# A nanobody against a Kp4 domain protein

The nanobody covers a patch of strands and loops on a killer toxin Kp4 domain-containing protein from Aspergillaceae. The strands present a tryptophan among polar and aliphatic side chains, while the loops add a proline, an arginine and another tryptophan.

Target sequence: MKSIAFLLLAVPLSLADNCRPNIQYCGYNLLKRGNYYAQINDALRDANQPTDETHVDQGLFWCTGGANGEITFISFCQSGCHDGGTGRSDWCN

Starting nanobody: QVQLVESGGGLVQAGGSLRLSCTASGYTGKFFSMAWYRQAPGKERELVAAIHIKGVTFYADSVKGRFTISRDNTKNTVSLQMDSLKPEDTAVYYCNAEILSRNSGRPYEFWGQGTQVTVSS

Residues are numbered sequentially along each chain, not by an antibody scheme. Every change is made in the binder, and each variant is built on and compared with the best design so far. All structures and effects on binding are computed predictions, plausible perhaps, but never measured.

## CDR2 and the neighboring loops

What does T57→F + P107→T do? In CDR2, T57 only grazes target W62 and T64, while P107 in CDR3 rests against target S89 and W91. The variant is far less likely to bind, by the model, and is dropped. It has no reliable placement on the target, so contacts cannot show which change is responsible.

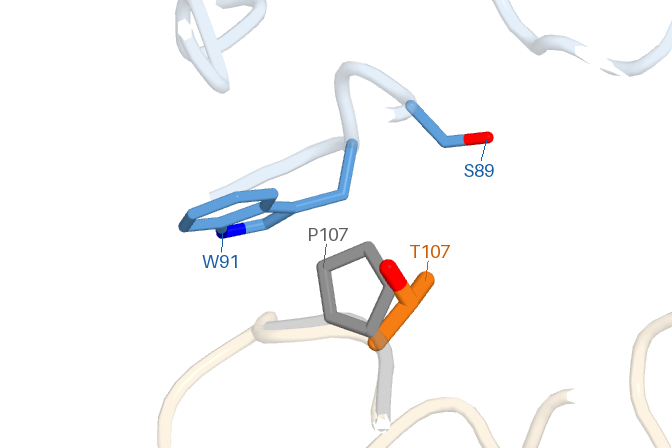
P107→T near target S89 and W91, with the variant laid onto the earlier pose, the old side chain gray, the new one orange and target residues blue. Here and below, any dashes link polar atoms that lie close in one sampled model; the discussion ignores those that don't recur across predictions.

How does H52→I fare? H52 in CDR2 hydrogen-bonds to target Q24 and lies against W62 and I74. Predicted binding is about the same, and histidine stays. Isoleucine keeps only the W62 contact. Elsewhere, binder F32 gains target I74, while binder S33, K54 and V56 lose their links to target N22, I74 and T72, respectively. The contacts do not explain why these losses cost so little.

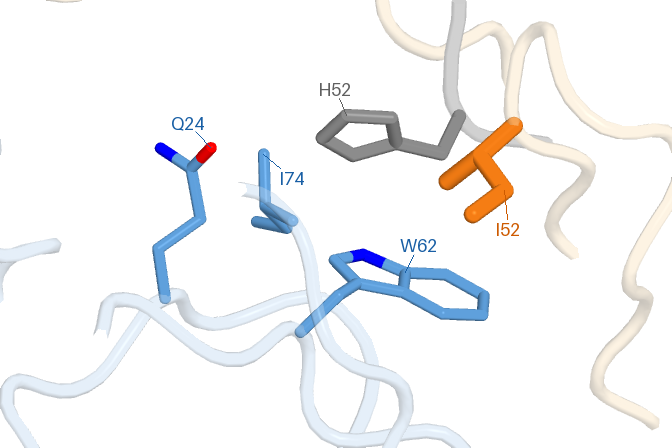
H52→I with target Q24, W62 and I74.

What follows from T28→G + V56→A? T28 in CDR1 has no lasting contact, and V56 in CDR2 sits against target W62 and T72. The modelled interface improves, and both changes are carried forward. Alanine reaches the same partners, while glycine stays out of steady contact. Less bulk may ease the fit, or glycine may relax CDR1; the two effects cannot be separated.

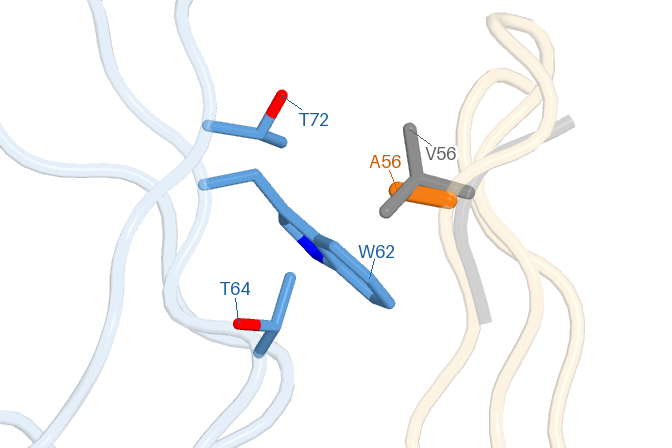
V56→A with target W62, T64 and T72.

Does the added hydroxyl of F58→Y matter? F58 in CDR2 covers target P21, T64 and G65. The calculation has no real preference, so phenylalanine remains. Tyrosine covers the same residues, suggesting that the shared aromatic ring does the work.

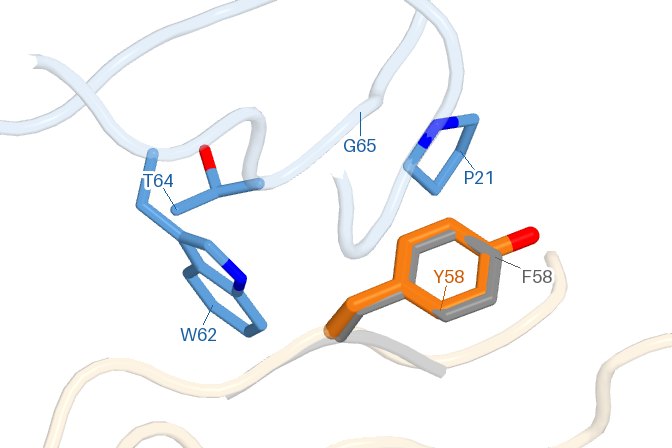
F58→Y with target P21, W62, T64 and G65.

What about A56→Y + T57→K? Binder A56 meets target W62 and T72, and T57 brushes target W62 and T64. The pair is disfavored by the calculation and set aside. Tyrosine extends the contacts to target I74, while lysine stays as peripheral as threonine. The ring may be too bulky, or losing a strand-favoring threonine may unsettle CDR2.

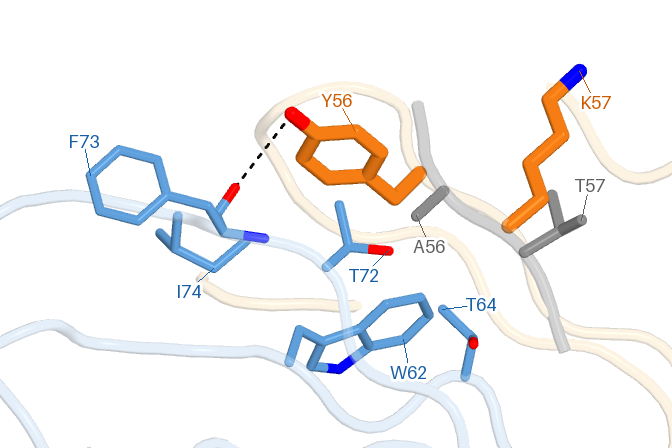
A56→Y + T57→K with target W62, T64, T72 and I74.

## CDR3 and the loop around target W91

What happens with L100→Q + R102→L? Neither CDR3 residue touches the target consistently. The variant is predicted to bind more tightly and becomes the best design so far. Q100 just reaches target W91, and L102 has no regular partner. So little contact hardly explains the gain, which may come from the loop's shape or reduced positive charge.

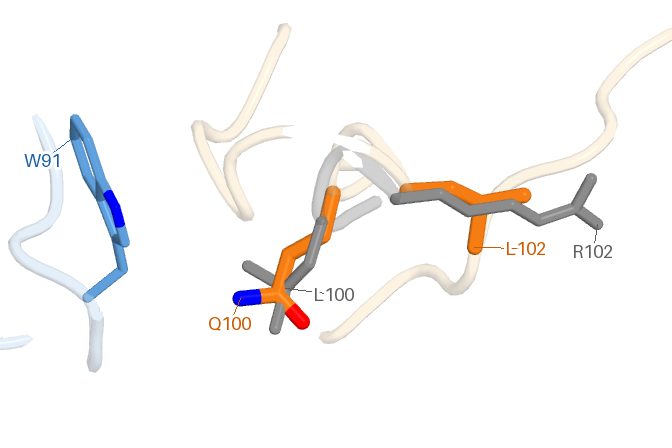
L100→Q + R102→L with target W91.

How does the model treat N96→A + R106→L? Binder N96 skims target N22, while R106 leans on target W91, close to the like charge of target R88. The variant is strongly disfavored and is discarded. No dependable complex emerges, so the cause is unclear, but removing a possible repulsion is evidently not enough in this pair.

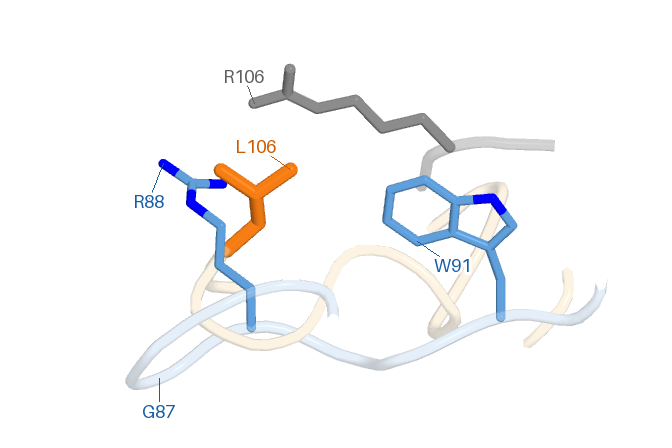
R106→L, laid onto the earlier pose, with target G87, R88 and W91.

What is the effect of P107→M? In the best design so far, this proline rests on target W91. The modelled interface deteriorates, and proline stays. Methionine still touches W91, so the loss may lie in the backbone restraint that proline's ring provides.

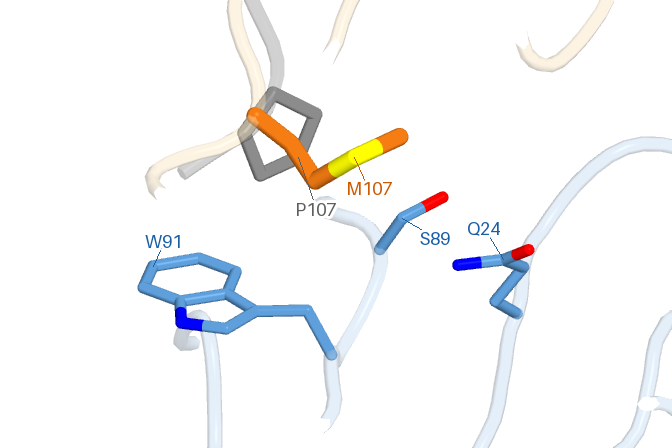
P107→M with target Q24, S89 and W91.

And P107→R, at the same contact with target W91? This variant is predicted to bind far more weakly and is not kept. The model cannot place it with confidence. Besides freeing the backbone, arginine may bring unwelcome positive charge toward target R88.

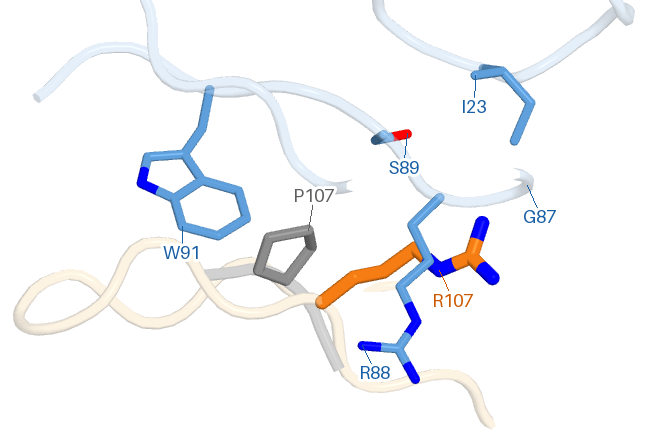
P107→R with target R88, S89 and W91 among the residues drawn.

## Around target P21, N22 and Q24

What comes of S33→T + F58→Y? S33 in CDR1 hydrogen-bonds to target N22, and F58 lies over target P21, T64 and G65. The variant is less likely to bind, by the model, and is dropped. T33 trades the hydrogen bond for contact with target W62, and Y58 retains only P21. Since F58→Y alone is neutral in an earlier design, threonine's extra methyl group is the likelier cause.

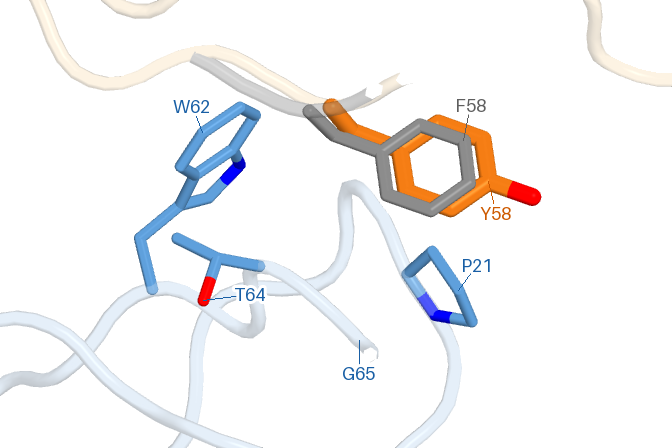
F58→Y with target P21, W62, T64 and G65.

Does F32→I make a difference? This CDR1 ring touches target Q24 and S89. The modelled interface improves, and isoleucine is carried forward. It keeps the Q24 contact and gives up S89, which suggests that a smaller, branched side chain fits this space more comfortably.

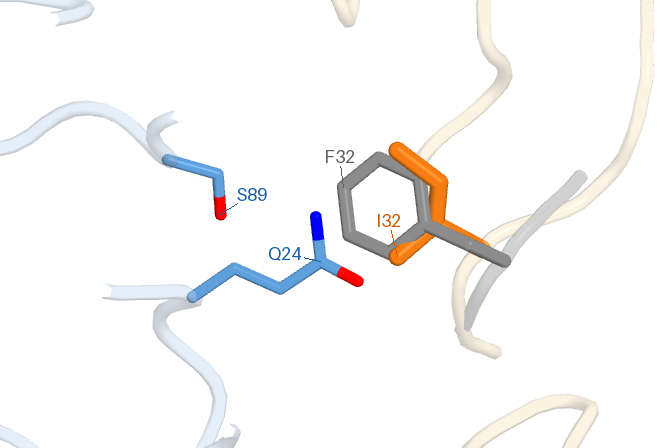
F32→I with target Q24 and S89.

Where does F58→Y + I99→L lead? F58 now rests on target P21 alone, and I99 in CDR3 has no persistent contact. Predicted binding is essentially unchanged, and neither change is adopted. Tyrosine adds target G65, while leucine finds no steady partner. Again the two rings seem interchangeable.

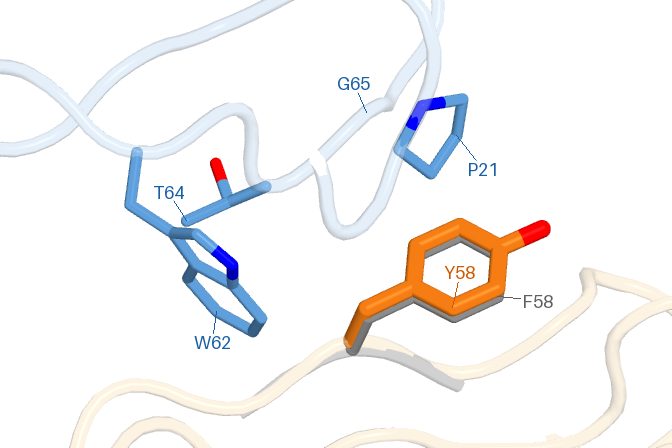
F58→Y in this variant, with target P21, W62, T64 and G65.

What does I32→T do at the contact with target Q24? The modelled interface holds about level, and isoleucine remains. Threonine also sits against Q24, so compact, branched shape may matter more here than hydrophobicity.

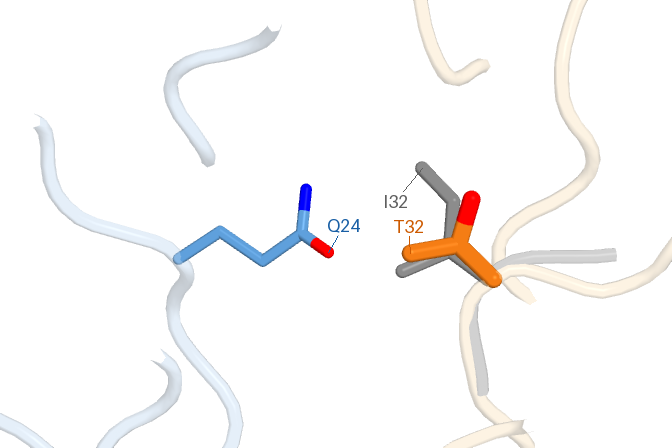
I32→T with target Q24 and S89.

## The faces of target W62 and W91

How does A50→L + H52→L turn out? In CDR2, A50 nestles against target N22 and W62, while H52 hydrogen-bonds to target Q24 and touches W62 and I74. The pair is much less likely to bind, by the model, and is rejected. No trustworthy pose results. Because position 52 tolerates the similar isoleucine in an earlier design, crowding at 50 is a reasonable but unproven explanation.

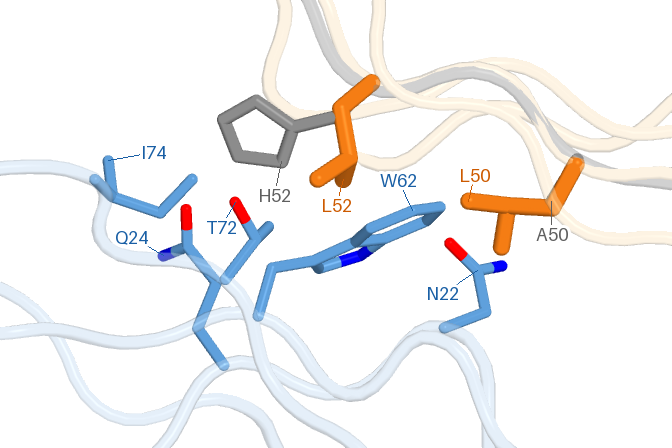
A50→L + H52→L, laid onto the earlier pose, with target N22, Q24, W62 and I74.

What results from N96→R + R106→D? Binder N96 lightly touches target N22, and R106 lies on target W91 near R88. The variant is predicted to bind more weakly and is left behind. R96 remains marginal, while D106 keeps W91 without the like-charge pairing. Aspartate may cover the tryptophan less well than arginine's long, flat-ended side chain, or arginine may fit poorly at 96.

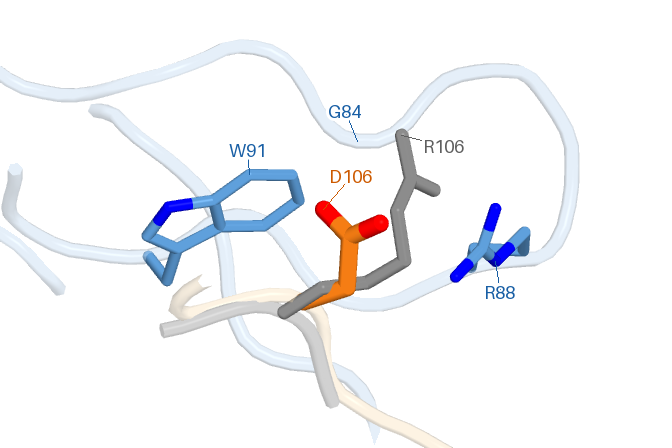
R106→D with target G84, R88 and W91.

What of the aromatic pair S33→F + R106→Y? It replaces the serine bonded to target N22 and the arginine on target W91. The modelled interface deteriorates sharply, and neither change is kept. F33 touches N22 without a hydrogen bond, binder A50 loses N22, and Y106 meets target R88 instead of W91. Disruption at either site could account for the loss.

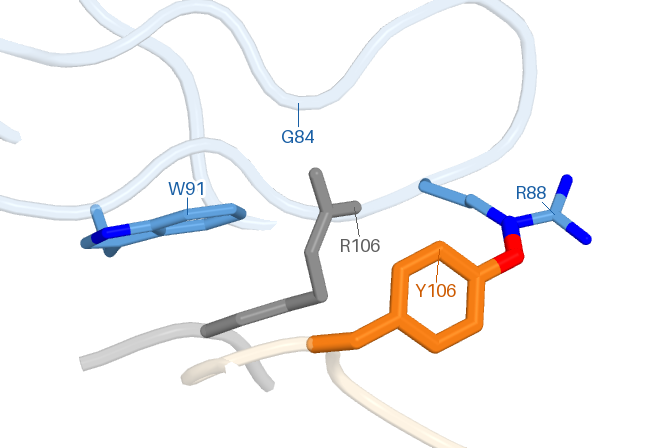
R106→Y with target G84, R88 and W91.

How does H52→F + T57→V compare? H52 bonds to target Q24 and contacts W62 and I74, while T57 grazes target W62 and T64. The calculation strongly disfavors the pair, which is dropped. F52 keeps histidine's neighbors without the hydrogen bond, and V57 brushes only W62. Target Q24 now bonds to binder E98 and loses binder I32. Since H52→I loses the same bond harmlessly, the larger ring or the loss of T57 seems a likelier cause.

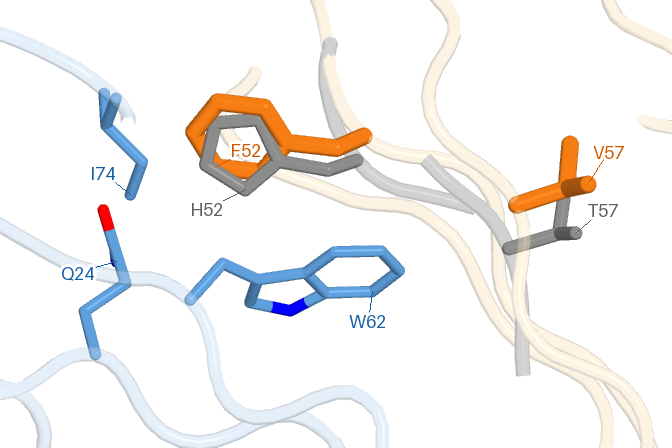
H52→F + T57→V with target Q24, W62 and I74.

What happens when F58→E replaces the ring on target P21? The variant is predicted to bind much more weakly, so phenylalanine stays. Glutamate touches target P21, W62 and T64 and hydrogen-bonds to the N22 backbone. In the binder's framework, Y37 gains a bond to target N22 and L47 loses target P21. The new bonds probably cannot repay the cost of partly burying a charge where a ring belongs.

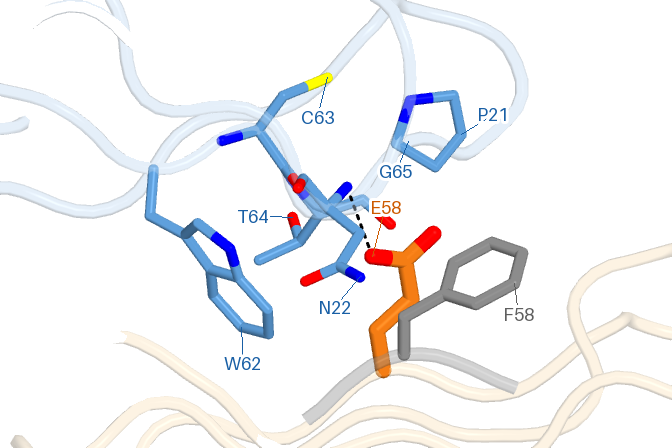
F58→E with target P21, N22, W62 and T64.

What does A56→N + P107→V bring? A56 sits against target W62, and P107 against target S89 and W91. The modelled interface deteriorates greatly, and the pair is not adopted. Asparagine keeps W62 and adds contact and a hydrogen bond with target T72, while valine retains proline's partners. These contacts do not explain the result, though losing proline's rigidity would fit the other variants at 107.

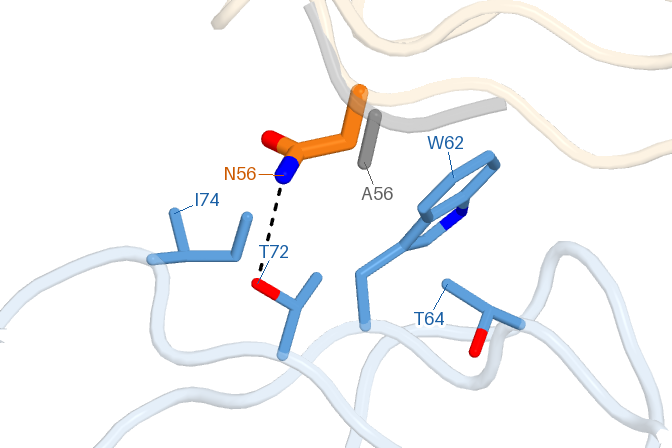
A56→N with target W62, T64, T72 and I74.

## The whole interface

The best design overall carries T28→G + F32→I + V56→A + L100→Q + R102→L. It is predicted to bind far more tightly than the start, and its interface is modelled with confidence.

Final nanobody: QVQLVESGGGLVQAGGSLRLSCTASGYGGKFISMAWYRQAPGKERELVAAIHIKGATFYADSVKGRFTISRDNTKNTVSLQMDSLKPEDTAVYYCNAEIQSLNSGRPYEFWGQGTQVTVSS

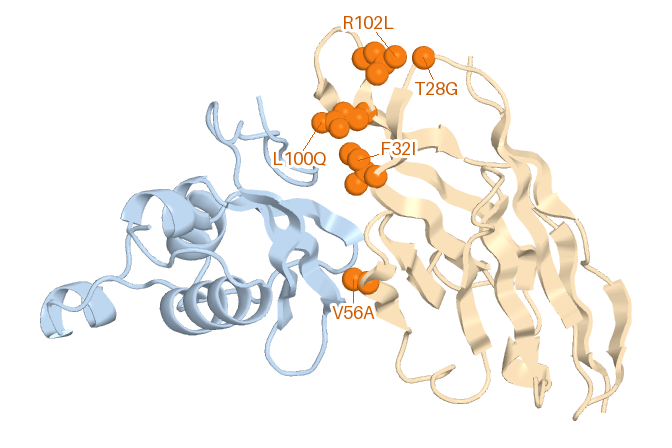
The final complex, with the target pale blue, the binder pale orange and side chains that differ from the start as orange spheres.

The predictions favor a binder with compact side chains against the target's strands: A50 and A56 on target W62, S33 hydrogen-bonded to target N22, and isoleucine or threonine at 32 beside target Q24. Binder H52 spans target Q24, W62 and I74, although isoleucine is tolerated there in the starting design, and binder K54 also meets I74. Target P21 is best served by phenylalanine or tyrosine at 58, alongside framework L47.

At the target's W91 loop, the calculation favors the rigid binder P107. Binder E98 hydrogen-bonds to target S89, and binder R106 stays on W91 despite nearby target R88. The binder's G28, Q100 and L102 belong to favored pairs while making little or no contact.

The clearest things to avoid, by the model, are replacing P107 and putting glutamate at 58. Larger residues at 33, 50 or 56, phenylalanine at 52, and replacements of T57, N96 or R106 also look risky, though that evidence comes only from paired changes. Added contacts or hydrogen bonds do not by themselves bring tighter predicted binding on this surface.